Minibinder against a DUF2007 domain-containing protein (Roseivirga): substitutions at the interface

The target was a DUF2007 domain-containing protein from an unclassified Roseivirga, possibly one domain of a longer chain. The binder was an 86-residue helical minibinder. Its structures and the verdict on every substitution were computed by a structure prediction model, and none of it was measured in an assay.

Target sequence: MAELTLIFEGTDFESKIVKGRLEDAGIKSLTKSETNAGLISGFGSVDVSRVFVNPADVDKASELIEKMNSDKEA
Starting binder sequence: SYNIPDEAIDSMSFWEIVRLISSLLRQAVRALKEGRIDEVRAILRAMKRIIDRYAEQHPGDPEVDDLRALVYELIDELEEAVAAQS

The site on the target combined a greasy centre with a charged rim. F8, F13, I17, V18, L39, I40, F43 and V46 supplied the hydrophobic surface, while E14, K16, R21, D47 and D71 supplied charge around it. The binder covered this site with helix 2 and helix 4. On helix 2, W15 lay against F8, E14, I17, V18, M68 and N69 of the target and hydrogen-bonded to N69. V18, I21 and S22 sat around F13, and V29 reached L39 and V46. On helix 4, L67, L70, V71 and L74 also met F13, and E63 formed a salt bridge with R21. Both chains have an I17 and a V18, so the text says which is meant. The starting design was the first parent, and each step below was compared with the parent of its time.

The first step was W to M at position 15, on helix 2. Binding with this substitution was predicted to worsen, and the parent stayed. W15 had touched six target residues and hydrogen-bonded to N69; M15 kept only M68 and N69. R19 of the binder picked up a hydrogen bond to N69 but lost its salt bridge with E14. The likely reason is size: the slimmer, non-aromatic methionine covered less of the hydrophobic patch.

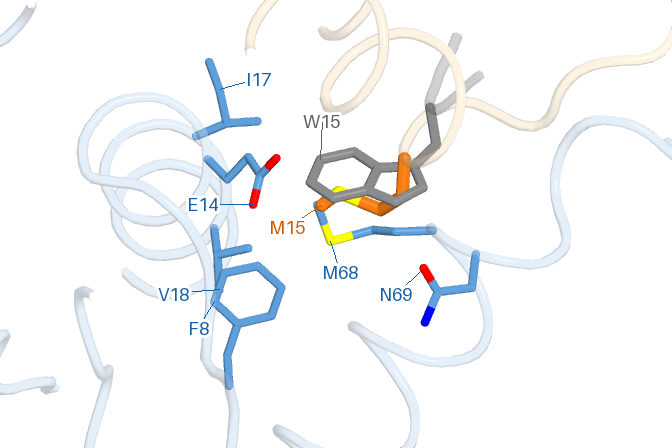
Close-up of W to M at position 15, with the old side chain in gray, the new one in orange, and target residues F8, E14, I17, V18, M68 and N69 in blue. These views use one predicted model apiece and draw its polar contacts as dashes; the text goes by what most predictions agree on, which may be fewer bonds.

The next step was W to I at the same position 15. Should it have been adopted, the target was expected to be held far more weakly, so the parent stayed. The model gave no placement it was sure of for I15, so its new contacts cannot be read. Isoleucine is much smaller than tryptophan and has no polar group to replace the bond to N69, which may be why the loss was large.

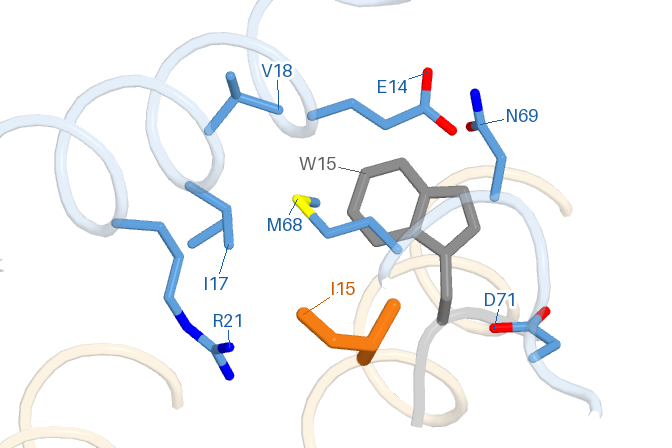
Close-up of W to I at position 15, with target residues E14, I17, V18, R21, M68, N69 and D71.

Then came S to D at position 22, on helix 2. The predicted effect on binding was negative, and the parent was kept. S22 had hydrogen-bonded to T11 and E14 and rested against F13. D22 kept the bond to T11 and the contact with F13, but its negative charge now sat close to that of E14, and the binder shifted in its pose. Repulsion between the two acids probably contributed.

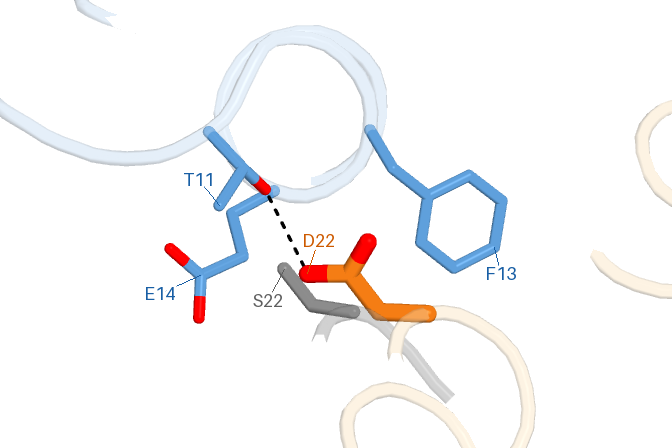
Close-up of S to D at position 22, with target residues T11, F13 and E14.

The following step was V to L at position 18, on helix 2. In silico, it was expected to lower affinity for the target by a large margin, and the parent stayed. The binder's V18 had nestled against F13, E14 and I17 of the target. L18 could not be placed with confidence, so there are no reliable contacts to compare. Since both side chains are hydrophobic, the extra bulk of leucine is the likelier problem.

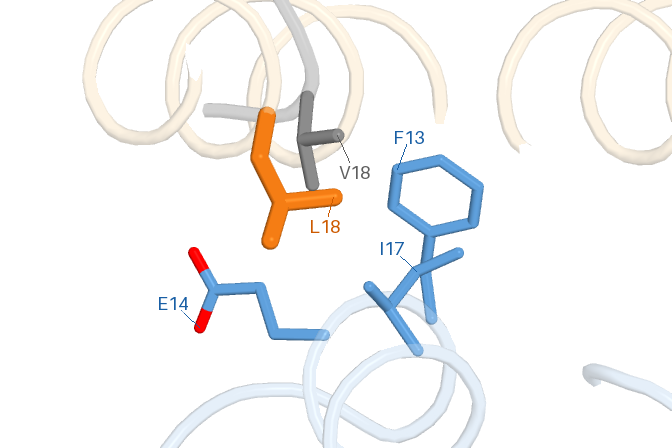
Close-up of V to L at position 18, with target residues F13, E14 and I17.

Next was R to W at position 26, on helix 2. Binding was predicted to hold at about the same level, and the parent was left as it was. R26 had touched T11; W26 turned to V46 instead. One modest contact was exchanged for another, with a hydrophobic ring now meeting a hydrophobic residue, which fits a neutral result.

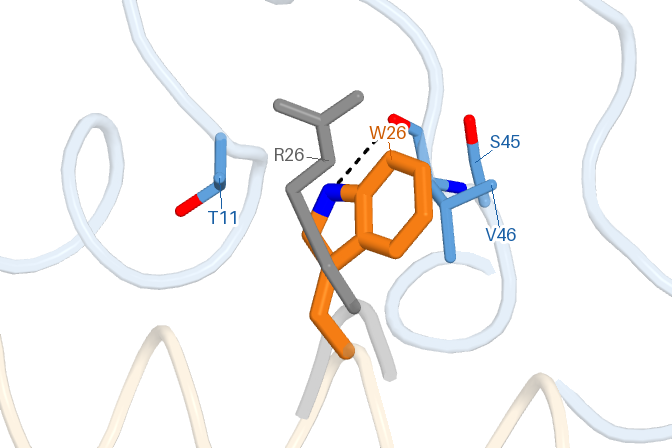
Close-up of R to W at position 26, with target residues T11, S45 and V46.

The next step was L to E at position 25, on helix 2. With it adopted, the target was predicted to be held more weakly, so the parent stayed. L25 had only brushed F13, I40 and V46, and E25 made equally light contact with T11 and F13. The pose shifted, W15 lost its contact with E14, and S22 lost F13. A charged side chain probably suited these hydrophobic surroundings poorly.

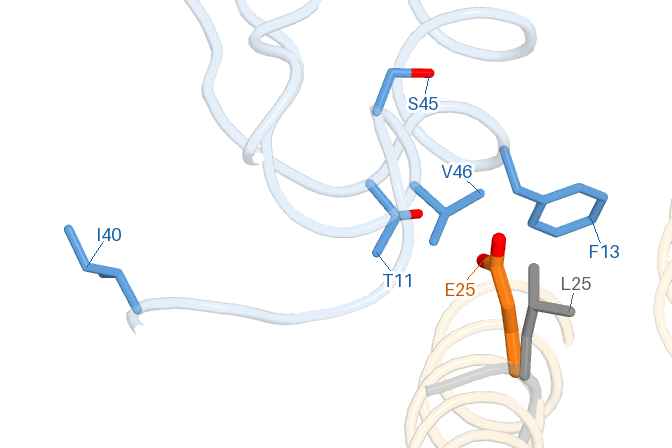
Close-up of L to E at position 25, with target residues T11, F13, I40, S45 and V46.

The step after that was I to A at position 17 of the binder, on helix 2. The predicted effect on binding was positive, and this design became the new parent, carrying A17 forward. Neither I17 nor A17 had a steady contact with the target, and the salt bridge between R19 and E14 was even lost. The contacts therefore do not explain the gain.

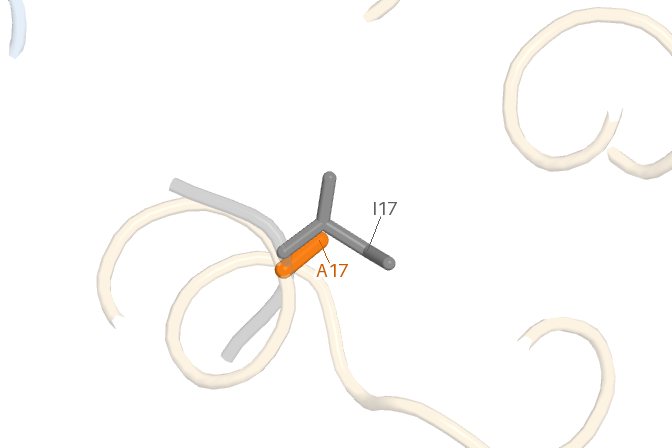
Close-up of I to A at position 17 of the binder, where no target residue is close enough to be drawn.

Next was V to L at position 29, on helix 2. In silico, this was expected to lower affinity for the target, and the parent with A17 stayed. In that parent, V29 sat against F43 and V46; L29 kept F43 but lost V46. Both side chains are hydrophobic, so the difference probably lies in size and fit.

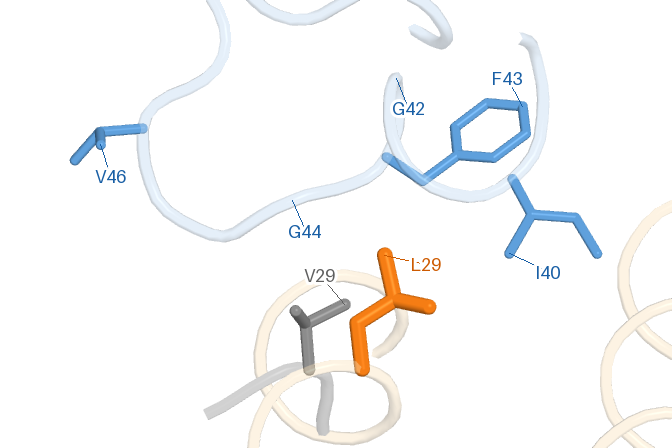
Close-up of V to L at position 29, with target residues I40, G42, F43, G44 and V46.

Then came E to R at position 63, on helix 4. Binding was predicted to worsen greatly, and the parent was kept. E63 had formed a salt bridge with R21, although it also lay near the like-charged D24 of the target. R63 put a positive charge beside R21 and paired with D71 instead. F14 lost R21 and V29 lost V46. The new salt bridge evidently did not make up for these changes, and repulsion from R21 is a plausible cause.

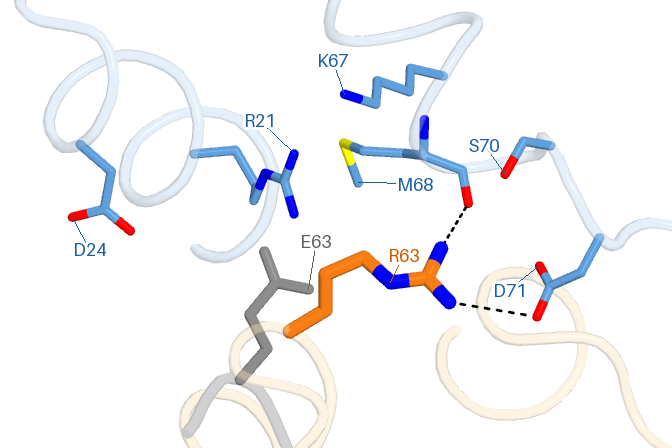
Close-up of E to R at position 63, with target residues R21, D24, K67, M68, S70 and D71.

The next step was E to L at the same position 63. Should it have been taken up, the target was expected to be held far more weakly, so the parent stayed. L63 still touched R21 but could form no salt bridge with it. W15 also lost its hydrogen bond to N69. Leaving the positive charge of R21 without its partner probably cost a good deal.

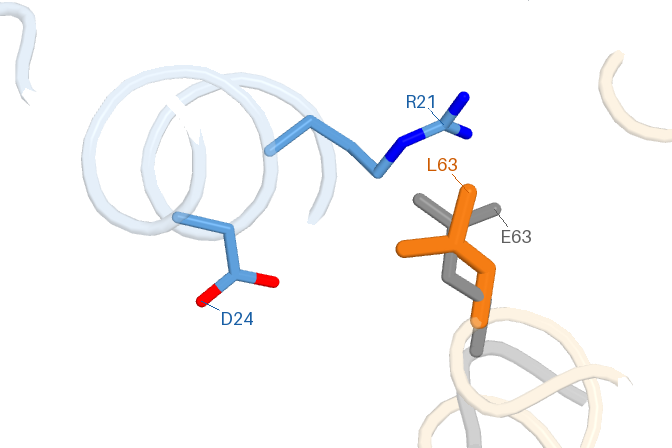
Close-up of E to L at position 63, with target residues R21 and D24.

The following step was L to V at position 25. The predicted effect on binding was strongly negative, and the parent remained. In this parent L25 rested on F13; V25 met F43 instead. Nearby, S22 lost its hydrogen bond to E14, and V29 lost both F43 and V46. E77 and L78 gained contact with I40. The shorter side chain probably no longer filled the space by F13.

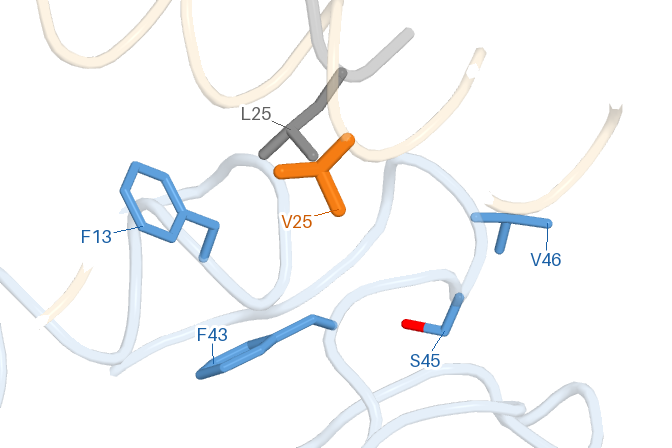
Close-up of L to V at position 25, with target residues F13, F43, S45 and V46.

Next was E to V at position 63. In silico, it was expected to lower affinity for the target greatly, and the parent stayed. V63 remained in touch with R21 but lost the salt bridge, and F14 lost its contact with R21. As with leucine here, an uncharged side chain could not answer the charge of R21.

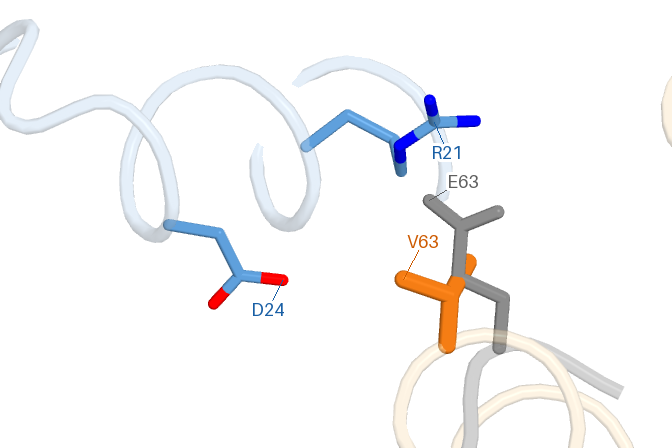
Close-up of E to V at position 63, with target residues R21 and D24.

Then came L to Y at position 74, on helix 4. Binding was predicted to hold about level, and the parent was not replaced. L74 had lain against F13, S41 and S45. Y74 kept F13, gave up the two serines, and hydrogen-bonded to D12 and K16. The new polar contacts may have roughly offset the lost ones.

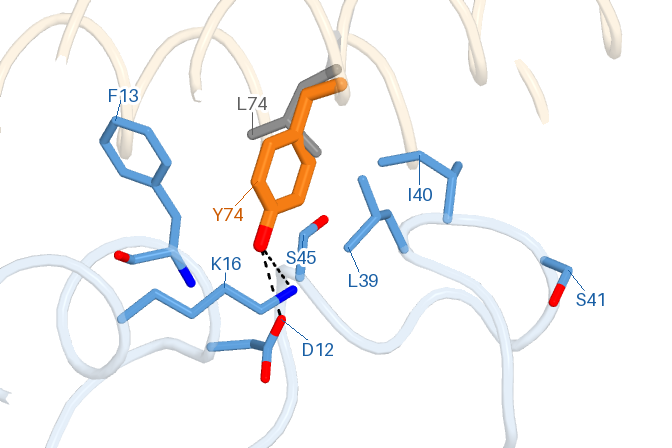
Close-up of L to Y at position 74, with target residues D12, F13, K16, L39, I40, S41 and S45.

The next step was L to V at position 70, on helix 4. With this change, the target was predicted to be held more weakly, so the parent stayed. L70 had touched F13 and K16; V70 kept both and added I17 of the target. The count of neighbours thus does not explain the loss, though the smaller side chain may have covered F13 less fully. D66 of the binder also came close to the like-charged D24.

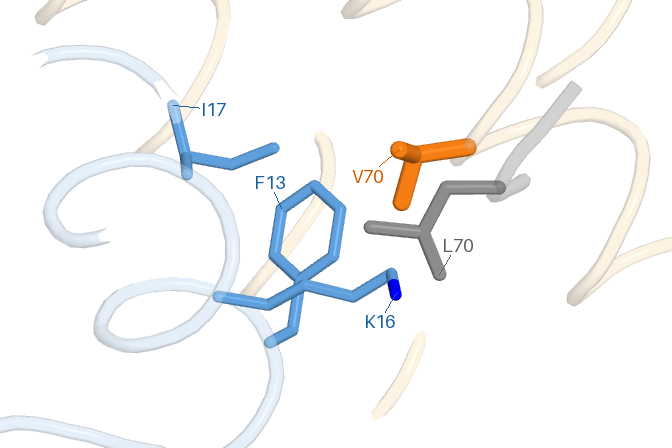
Close-up of L to V at position 70, with target residues F13, K16 and I17.

The step that followed was E to Y at position 77, on helix 4. The predicted effect on binding was negative, and the parent was kept. E77 had hydrogen-bonded to the backbone of G42 and touched S41. Y77 met I40 and S41 but lost that hydrogen bond, and F14 lost R21. The lost polar contact may have outweighed the added hydrophobic one.

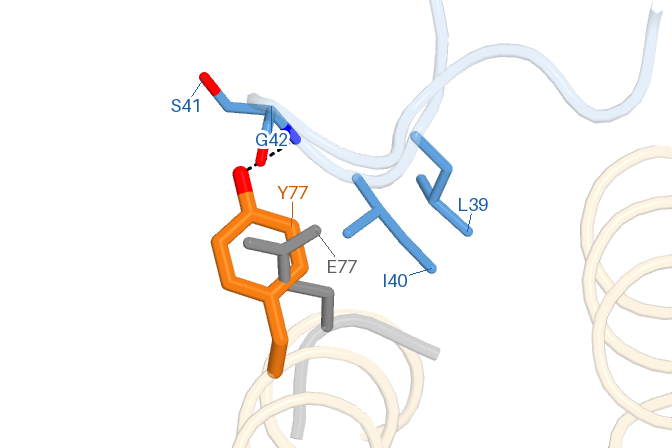
Close-up of E to Y at position 77, with target residues L39, I40, S41 and G42.

Next was I to W at position 21, on helix 2. In silico, it was expected to lower affinity for the target by a wide margin, and the parent stayed. Both I21 and W21 lay against F13, so the direct contact survived. S22, however, lost its hydrogen bond to E14. The much bulkier tryptophan probably crowded this spot.

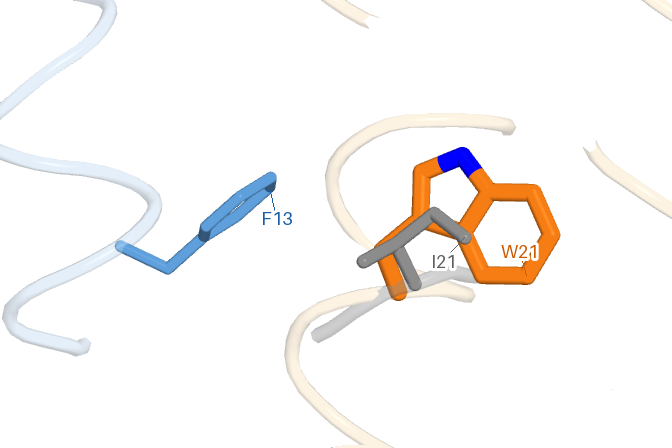
Close-up of I to W at position 21, with target residue F13.

Then came E to D at position 63. Binding was predicted to worsen, and the parent remained. D63 preserved both the contact and the salt bridge with R21, yet W15 lost its bond to N69, V29 lost V46 and L67 lost F13. The charge was unchanged, so the shorter side chain is the likely cause, perhaps by drawing the helices into a poorer position.

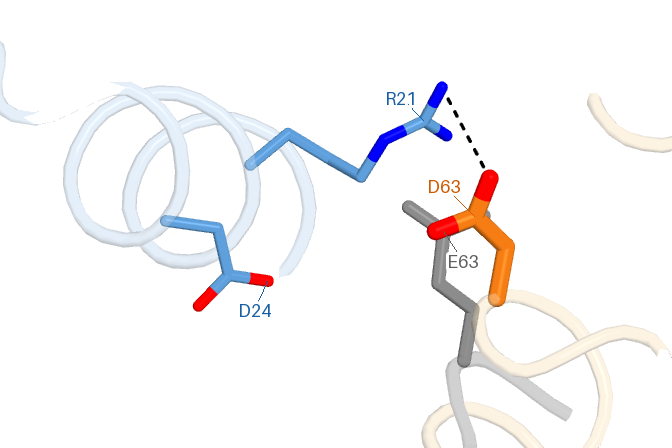
Close-up of E to D at position 63, with target residues R21 and D24.

The next step was L to M at position 25. Were it adopted, the target was expected to be held more weakly, and the parent stayed. M25 rested on F13 just as L25 had, while V29 lost its contact with V46. The contacts explain this only in part, since the two side chains are similar in size and both hydrophobic.

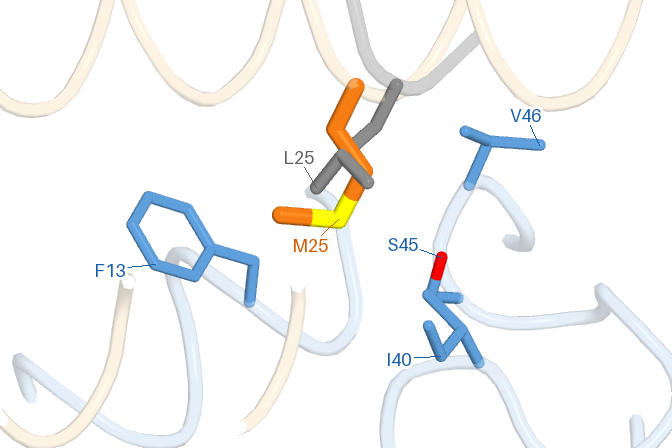
Close-up of L to M at position 25, with target residues F13, I40, S45 and V46.

Then came L to W at position 70. The predicted effect on binding was positive, and the design became the new parent, with W70 added to A17. L70 had touched F13 and K16; W70 met T11 and F13. The pose shifted: F14 moved from R21 to F13, and V18 and R19 gained E14, while W15 lost its packing against N69. A broad aromatic surface against F13 is a likely part of the gain.

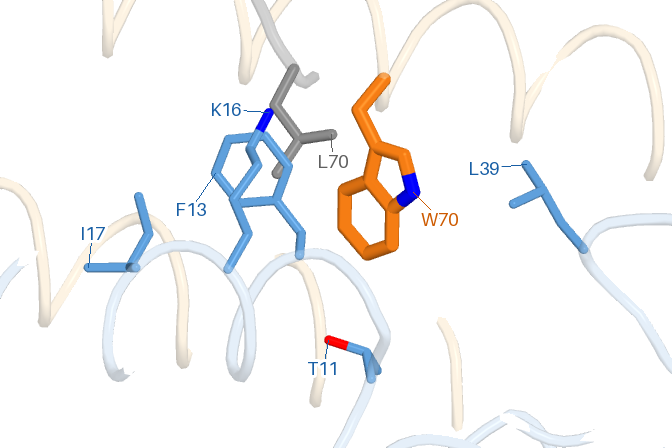
Close-up of L to W at position 70, with target residues T11, F13, K16, I17 and L39.

That last parent was the best design overall. It differed from the start by I to A at position 17 and L to W at position 70, and was predicted to bind far better than the starting design.

Final binder sequence: SYNIPDEAIDSMSFWEAVRLISSLLRQAVRALKEGRIDEVRAILRAMKRIIDRYAEQHPGDPEVDDLRAWVYELIDELEEAVAAQS

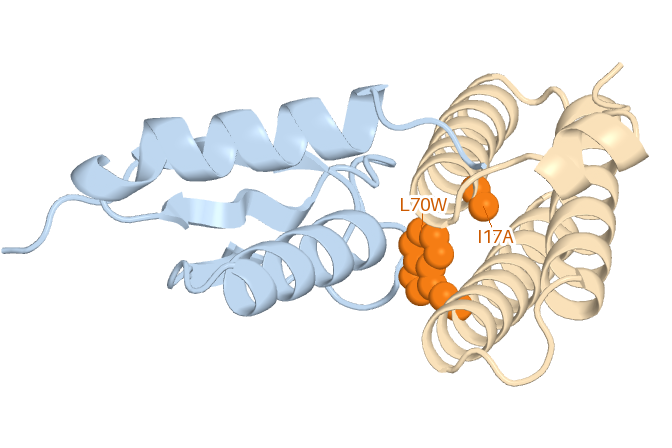
The whole final complex, with the target in pale blue, the binder in pale orange, and the side chains that differ from the start as orange spheres.

In the final model, F13 of the target was the hub, touched by F14, V18, D66, L67 and W70. Around it, the predictions favor a large aromatic at 70, where tryptophan did better than leucine and valine did worse. They favor tryptophan at 15, which pairs a broad hydrophobic face with a hydrogen bond to N69. Positions 18, 21, 25 and 29 want the fitted aliphatic residues V, I, L and V; every replacement tried there was predicted to weaken binding, even when it was hydrophobic.

On the rim, position 63 wants a glutamate to face R21. Reversed or missing charge was predicted to cost the most, and the shorter aspartate also lost ground. Position 22 favors a small polar residue over an acid beside E14, and glutamate at 77 did better than tyrosine, making hydrogen bonds to the target's backbone. Positions 26 and 74 looked tolerant, with one alternative tried at each. Alanine at 17 helped without touching the target, for reasons the contacts leave open. The things to avoid are extra bulk at 18 and 21, trimmed side chains at 15 and 63, and negative charge close to E14.